# Refining an Antibody Fv Against a Bacterial DUF5615 Protein

The starting design is an antibody Fv, made of heavy and light variable domains, set against a bacterial DUF5615 domain-containing protein.

Target: MFNHKIPALYLNENIPIRLVHILSLDGIEAVHTVEAGNRGVTDQFQLEYAVDRGCILVTHNRRDFRQLHAEWMQEGRSHYGILVMSHDEPENLAERIRRFFKDIYPTLTPPFCESPPA

Starting design: VH: QVQLVQSGAEVKETGESLNISCKVSGNNAGLSYISWVRQMPGNGLEWMGRIFIALLETNYRPSFQGHVTISADKSTSTAYLQWRSLKASDTAMYYCARDRFDPGIFASDGSSLDIWGQGTMVTVSS VL: EIVMTQSPLTLPVTPGAPASISCRSSQSLLDDDDSPDVDWYLQKPGQSPQLLIYLTKFRESGVPDRFSGSGSGTDFTLKISRVEAEDVGVYYCMQDGGYYDFGQGTRLEIK

Here is the predicted structure of the unmutated complex.
């Protein structure tokens, strides 16, 4: 359990779906792309979907989502966060997400993380 | 607005120890990945390794692991590059550089090096 | 670890002329999920390196629009549409996956 409110996660298509269950044991809410019925849609749509639900998007797709983020910043758009992770076993991914919410997320600049998109 | 200020030039002899520093100032200084990059005289750039200051996590290029130590002080947002015993081949310019800050995206393995320190020249005489 | 090979190593250019610098990786960067991007850096004489291009094609803030980057797979290119005297220096490509691997550098000189 965390000492602060944390946002839910939207897990992109290639993230192991078992991670949803593992994260629930830590009190971290997550929805997988498959569970949302969003298989095969564009990266743009996936990020928009996460924004509509106030979620941090979690992905292994480093190149595409870093480029998409850069495009959105040039356009003056915002989102609730993108967490780019290397491939790993679901248990290791969960541990890195726990560390992120424990040690990093509370230190991020609040206005950006608290500013919903228009 | 974000600045990396390195410690001054060093003239040393082989076998001596050395600790050079890189102070990060500005917004989100504690969330910085700080890389060390070596440039030997007349040569190109070599990435040595990095530290994520917030978690004190290090990642080394294998050829540098065991030869230098990368560390940081979270309270001052200062990264360090350390030698226990200098060699003549350690003569080089050493830069620190910070990963590009992109609000709202976090990658656990760093990104582009958008802010560079002024460099610290290290001269090791045999 | 990836070897990044630049060509040419020295590039003499007449002022106002275009310039093109090539960077080739020893391994394909097209692994769909984890492919690294290529950055371009300029080190002007007596100065620290500075970032020009990140994510293969995006200009860093303050970089003139005469600089552009492109590429995919093993082949990446930096182009300068009209070289100016202030562009003199050594250009480095870098792949940013895991270990940062710099190319050996291309020295741009004015003829």
């Amino acid at each position: 359990m965390f000492n602060h409110k944390i946002p839910a996660l939207y897990l992109n298509e290639n993230i192991p779906i078992r991670l949803v269950h593992i994260l629930s044991l830590d009190g971290i809410e997550a929805v997988h792309t498959v569970e949302a019925g969003n298989r095969g849609v564009t990266d743009q749509f996936q990020l928009e979907y996460a924004v509509d639900r106030g979620c941090i998007l979690v992905t292994h797709n480093r190149r595409d989502f870093r480029q998409l983020h850069a495009e959105w910043m040039q356009e003056g758009r915002s989102h609730y966060g993108i967490l780019v992770m290397s491939h790993d076993e679901p248990e290791n991914l969960a541990e890195r997400i726990r560390r992120f919410f424990k040690d990093i997320y509370p230190t991020l600049t609040p206005p950006f993380c608290e500013s919903p998109p228009a | 607005q974000v600045q990396l200020v390195q410690s001054g030039a060093e003239v040393k002899e082989t076998g001596e120890s050395l600790n050079i520093s890189c102070k990060v100032s500005g917004n989100n200084a504690g969330l910085s990945y700080i890389s060390w990059v070596r440039q030997m005289p007349g040569n190109g750039l070599e990435w040595m390794g990095r530290i994520f200051i917030a978690l004190l996590e290090t990642n080394y290029r294998p050829s540098f692991q065991g030869h230098v130590t990368i560390s940081a002080d979270k309270s001052t947002s200062t990264a360090y590059l350390q030698w226990r015993s200098l060699k003549a081949s350690d003569t080089a310019m050493y830069y620190c550089a910070r990963d590009r800050f992109d609000p709202g995206i976090f990658a656990s393995d760093g990104s582009s090096l958008d802010i560079w320190g002024q460099g610290t020249m290290v001269t090791v005489s045999s | 670890e990836i070897v990044m090979t630049q060509s040419p190593l020295t590039l003499p250019v007449t002022p106002g002329a275009p310039a093109s610098i090539s960077c080739r990786s020893s391994q394909s960067l097209l692994d769909d999920d984890d492919s690294p991007d290529v950055d371009w850096y300029l080190q002007k004489p007596g100065q620290s390196p500075q970032l020009l291009i990140y994510l293969t094609k995006f200009r860093e803030s303050g970089v003139p629009d005469r600089f552009s980057g492109s590429g995919s797979g093993t082949d990446f290119t930096l182009k300068i549409s009209r070289v100016e005297a202030e562009d003199v220096g050594v250009y480095y490509c870098m792949q940013d996956g895991g270990y940062y691997d710099f190319g050996q550098g291309t020295r741009l000189e004015i003829k």

Residues are numbered sequentially along each chain, not by an antibody convention. All structures and binding effects here are computed rather than measured, and may be mistaken.

CDR-H3 lies along a target strand, pairing its backbone with target I82 and V84. CDR-H2 meets the target helix bearing R99 and I104. The light chain faces another helix, running through target R62 to Q74, and offers aspartates to its arginines. Each variant is compared with the baseline, the best design so far.

## 1. Heavy F106→S + D109→S

In CDR-H3, heavy F106 makes backbone hydrogen bonds with target I82 and V84 and rests against L83, F100 and I104. Heavy D109 forms a salt bridge with target R62. It would seem that the two serines leave predicted affinity far lower.

The variant has no reliable bound arrangement, so its contacts cannot be read. Removing both a hydrophobic anchor and a charge pair is a plausible cause, though their shares cannot be separated. The baseline stays.

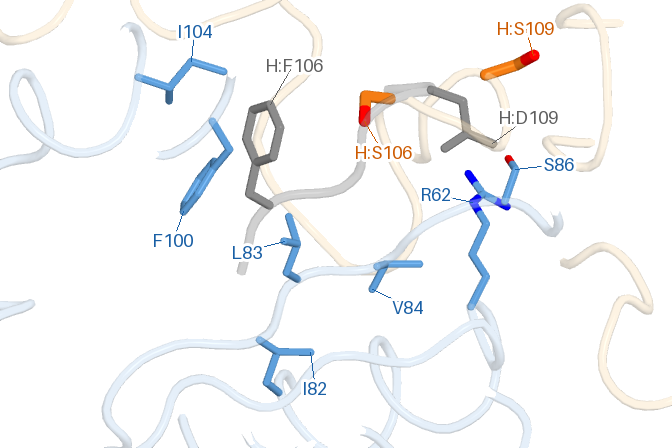
Heavy F106→S + D109→S laid onto the earlier pose near target R62, L83, F100 and I104, with old side chains gray, new ones orange and target residues blue. In every panel, a dashed line is a polar contact in that particular model; the text follows the consensus of the predictions, so the two can differ.

## 2. Light D34→L

Light D34, in CDR-L1, only grazes target H60 and H87. From what the model says, leucine likely has little effect on binding.

It makes no lasting contact with the target, which suggests that this position is too peripheral to matter much. The substitution is not kept.

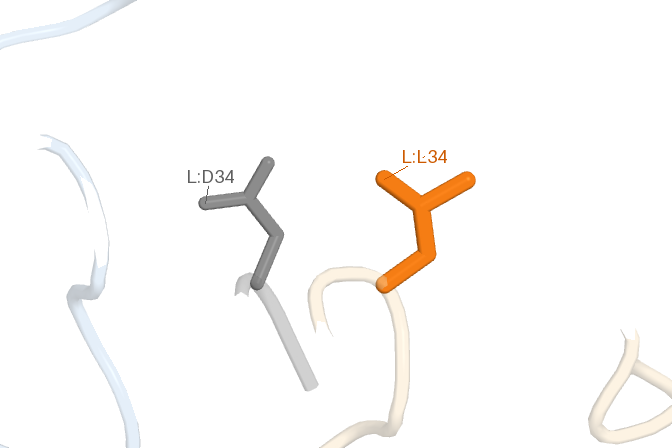
Light D34→L, with the old binder laid onto the new pose and no target residue near enough to draw.

## 3. Heavy G104→F + light Y54→R

Heavy G104, in CDR-H3, bonds through its backbone to target I82, while the framework residue light Y54 brushes target A70. The predicted verdict on this pair is a probable improvement.

Heavy F104 keeps the backbone bond and lays its ring against target H79, whereas light R54 still only brushes A70. Hydrogen bonds appear from heavy D102 to target H69 and from heavy S111 to target R66, and light S35 meets target R63. The added ring surface may help, but this variant cannot apportion credit. Both substitutions enter the baseline.

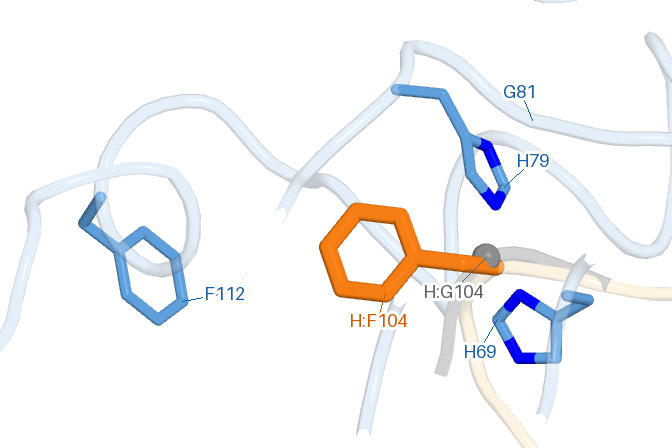
Heavy G104→F near target H69, H79, G81 and F112.

## 4. Light F58→S

Light F58, in CDR-L2, covers target A70, E71 and Q74. The binder with serine here is predicted to underperform the baseline by a wide margin.

Serine makes no stable contact. Heavy I105 also loses touch with target V84, and a salt bridge between light K57 and target E71 disappears. A broad ring against this helix probably steadies the surrounding interface in a way that a small polar group cannot. Phenylalanine stays.

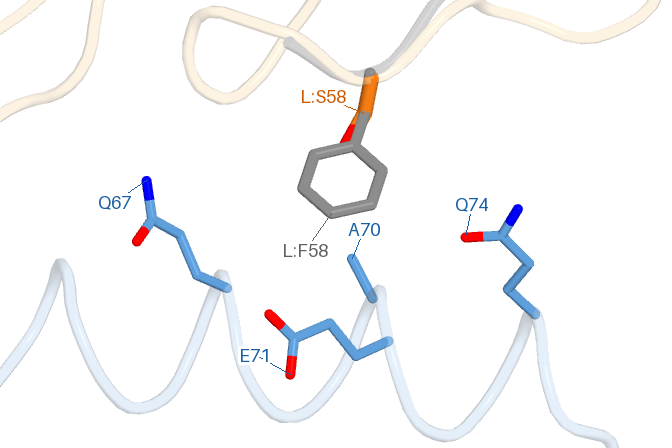
Light F58→S opposite target Q67, A70, E71 and Q74.

## 5. Heavy S111→D

Heavy S111, in CDR-H3, hydrogen-bonds to target R66. After the change to aspartate, the binder is expected to hold the target more tightly than the baseline does.

The hydrogen bond becomes a salt bridge. Elsewhere, heavy L31 reaches target T107 and light D33 loses its packing against target H87. The likely gain comes from placing a negative charge where a neutral group already met arginine. Heavy D111 is carried forward.

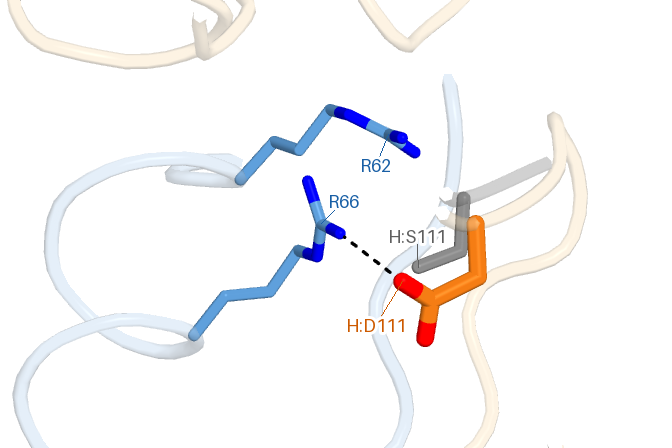
Heavy S111→D beside target R62 and R66.

## 6. Light R54→Y

This substitution restores the original tyrosine in place of light R54, which just skims target A70. There is reason to expect that it makes binding weaker.

Tyrosine has no persistent target contact. Heavy N28 gains a hydrogen bond to the backbone of target T109, while heavy L31 leaves target T107. The comparison isolates a predicted benefit of arginine in this baseline, although the contacts do not explain it. Light R54 is retained.

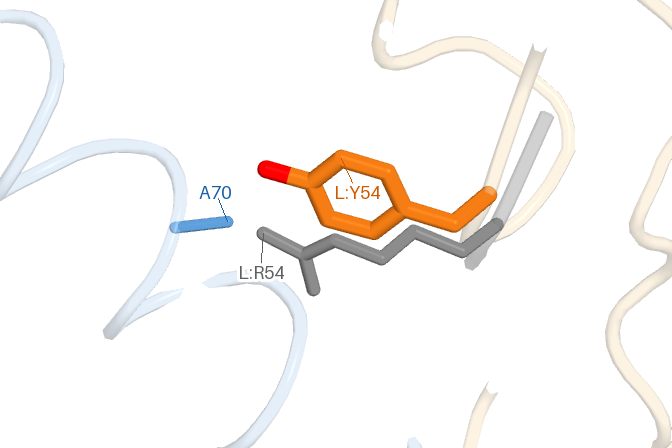
Light R54→Y near target A70.

## 7. Heavy P103→Q + I105→W

Within CDR-H3, heavy P103 lightly touches target L108 and T109, and heavy I105 nestles among target R66, H69, I82 and V84. It would seem that this pair lowers predicted affinity.

Glutamine makes only glancing contacts, while tryptophan keeps isoleucine's partners and adds target R62 and F65. Neighbors shift: heavy F104 and F106 gain packing, but heavy L31, heavy F101 and light D37 lose some, and light R54 comes near the like-charged target R66. The bulky ring may displace the loop, or losing proline may loosen it. Neither substitution is kept.

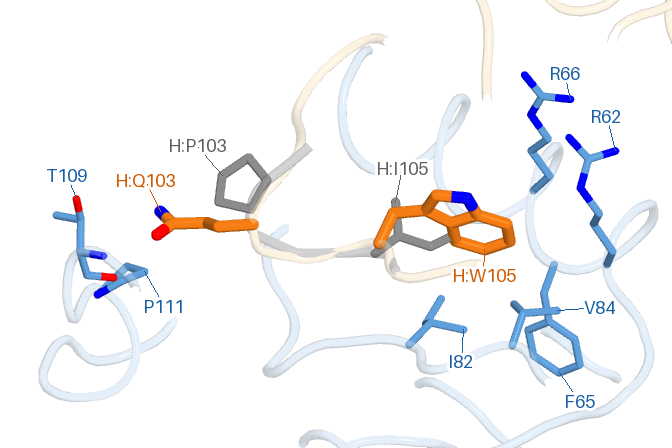
Heavy P103→Q + I105→W among target R62, F65, R66, I82, V84, T109 and P111.

## 8. Heavy I105→L

Here heavy I105 alone is changed, in its niche between target R66, H69, I82 and V84. From what the model says, leucine likely leaves binding about the same.

It touches the same residues, though heavy L31 slips from target T107. The niche appears to accept either branching pattern in a hydrophobic side chain of this size. Isoleucine remains.

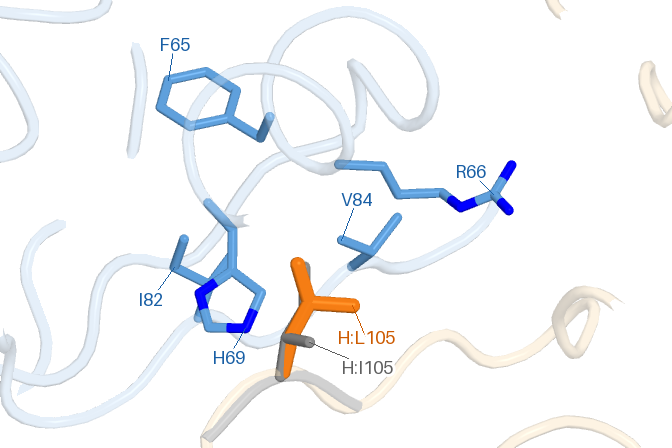
Heavy I105→L amid target F65, R66, H69, I82 and V84.

## 9. Heavy F106→V

Heavy F106 pairs with the target strand and extends its ring to target L83, F100 and I104. For valine, the prediction is a probable impairment.

The backbone bonds to target I82 and V84 survive, but the side chain reaches only L83. Valine is probably too short, giving up hydrophobic contact and finding none in exchange. The baseline is unchanged.

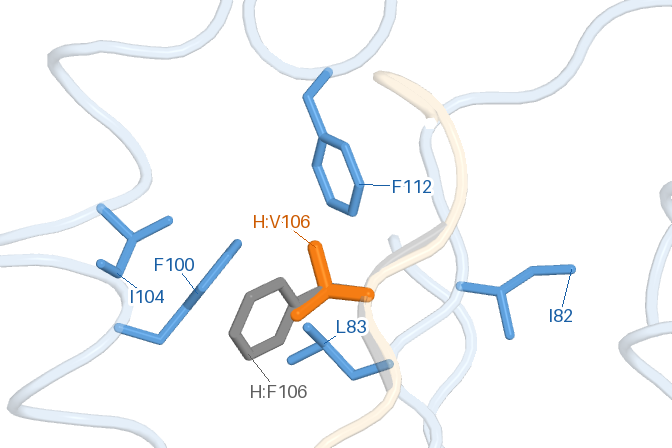
Heavy F106→V facing target I82, L83, F100, I104 and F112.

## 10. Heavy E57→A + light D33→E

Heavy E57, in CDR-H2, forms a salt bridge with target R99. Light D33, in CDR-L1, now bonds to the backbone of target N61 and to H87. The binder with both substitutions is predicted to underperform the baseline.

Alanine loses touch with the target. Light E33 keeps the bond to target H87, engages N14 and moves its backbone bond to R62. The lost salt bridge is a reasonable suspect, but the glutamate could also contribute. Both are set aside.

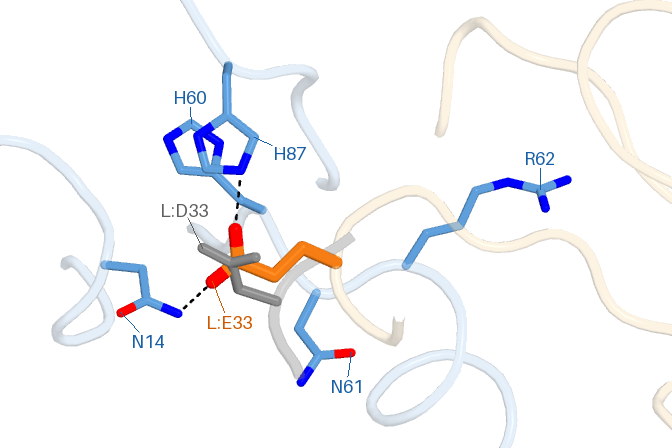
Light D33→E near target N14, H60, N61, R62 and H87.

## 11. Heavy F106→I + A107→T

Heavy F106 still contacts target L83, F100 and I104, and its CDR-H3 neighbor A107 sits against target V84. After these substitutions, the modelled binder grips more tightly than the baseline.

Isoleucine preserves the strand pairing. Like valine, it touches target L83 and misses F100 and I104, but it also reaches L108. Threonine contacts target R66 as well as V84. Heavy S108 gains a hydrogen bond to target S86, while heavy L31 leaves target T107.

Both new residues are β-branched, which suits an extended backbone. Valine shares that shape, so isoleucine's extra reach or threonine's added contact may make the difference. The pair joins the baseline.

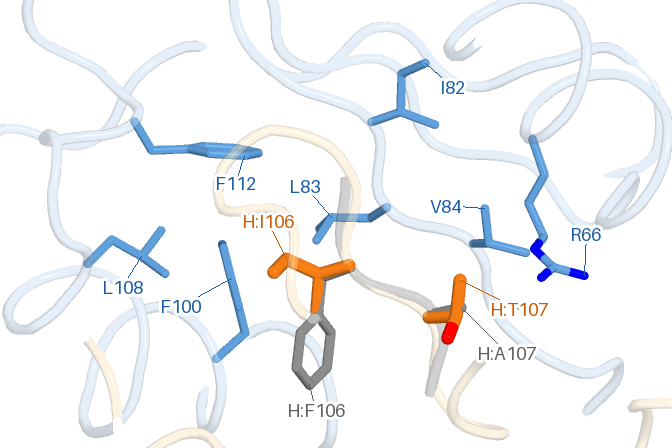
Heavy F106→I + A107→T against target R66, I82, L83, V84, F100 and L108.

## 12. Heavy L55→W + light D33→H

Heavy L55, in CDR-H2, leans on target R99, and light D33 lies against target H87 and hydrogen-bonds to it. There is reason to expect that changing both makes binding stronger.

Tryptophan spreads across target R99, D103 and I104 and hydrogen-bonds to D103. Heavy E57 moves its salt bridge from target R99 to R96, and light H33 makes no consistent contact. The indole, with its broad face and hydrogen-bond donor, is the more evident explanation, though it is not tested alone. Both substitutions are kept.

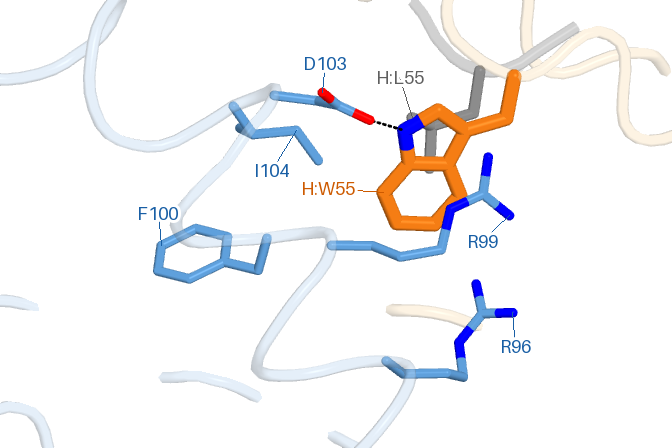
Heavy L55→W beside target R96, R99, F100, D103 and I104.

## 13. Light D34→Q + F58→Y

Light D34 remains on the fringe of target H60 and H87, while light F58 covers target A70, E71 and Q74. It would seem that this pair leaves predicted affinity about where it was.

Glutamine finds no steady partner. Tyrosine keeps target A70 and Q74 but not E71, and light L55 loses target Q67. Set beside the serine variant, this suggests that the ring matters and a hydroxyl adds little. Neither substitution is adopted.

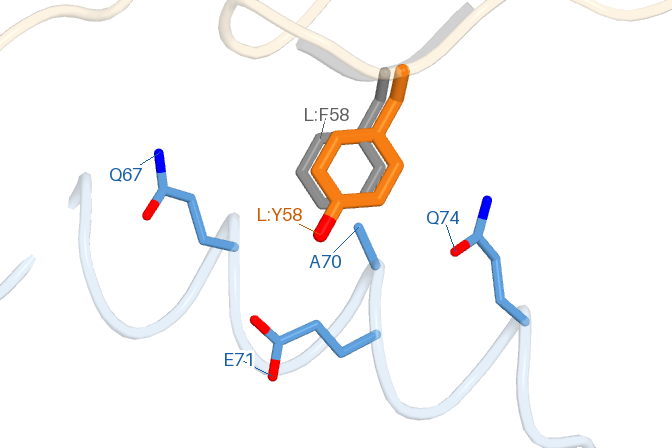
Light F58→Y opposite target Q67, A70, E71 and Q74.

## 14. Heavy F101→V

Heavy F101, in CDR-H3, rests against target L108. From what the model says, valine likely diminishes binding.

The smaller side chain no longer stays in contact, so phenylalanine's length is probably needed to reach this hydrophobic spot. Heavy F101 stays.

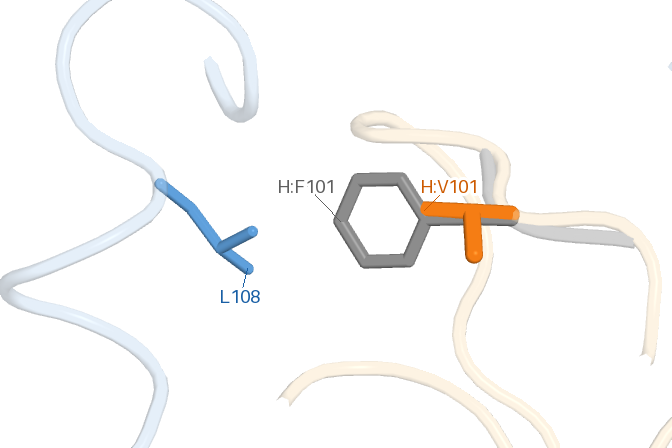
Heavy F101→V near target L108.

## What the target wants

The best design is variant 12, predicted to bind far better than the start, with a confidently modelled interface. It carries heavy L55→W + G104→F + F106→I + A107→T + S111→D and light D33→H + Y54→R.

Final design: VH: QVQLVQSGAEVKETGESLNISCKVSGNNAGLSYISWVRQMPGNGLEWMGRIFIAWLETNYRPSFQGHVTISADKSTSTAYLQWRSLKASDTAMYYCARDRFDPFIITSDGDSLDIWGQGTMVTVSS VL: EIVMTQSPLTLPVTPGAPASISCRSSQSLLDDHDSPDVDWYLQKPGQSPQLLIRLTKFRESGVPDRFSGSGSGTDFTLKISRVEAEDVGVYYCMQDGGYYDFGQGTRLEIK

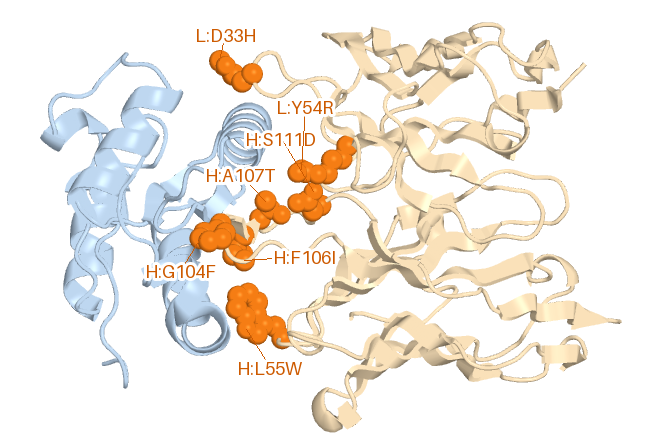
The final complex, with the target pale blue, the binder pale orange and side chains that differ from the start as orange spheres.

The predictions favor a CDR-H3 that pairs with target I82 and V84 and carries substantial hydrophobic side chains: phenylalanine at heavy 101, isoleucine or leucine at heavy 105, and isoleucine, alongside threonine 107, at heavy 106. On the flanking helices they favor an aromatic ring at light 58 and tryptophan at heavy 55. Heavy W55 and F104, like the I106 and T107 pair, are supported only in combination.

The target's arginines suit acidic partners, most clearly heavy D111 against target R66. Light D96, light D37 and heavy E57 also form salt bridges in the final model. Arginine is preferred at light 54 for unclear reasons, while light 34 appears tolerant.

The predictions argue against shrinking heavy 101, heavy 106 or light 58 to residues as small as valine or serine. They also caution against removing acids that face arginines, and against combining tryptophan at heavy 105 with the loss of heavy P103, even though that tryptophan touches more of the target.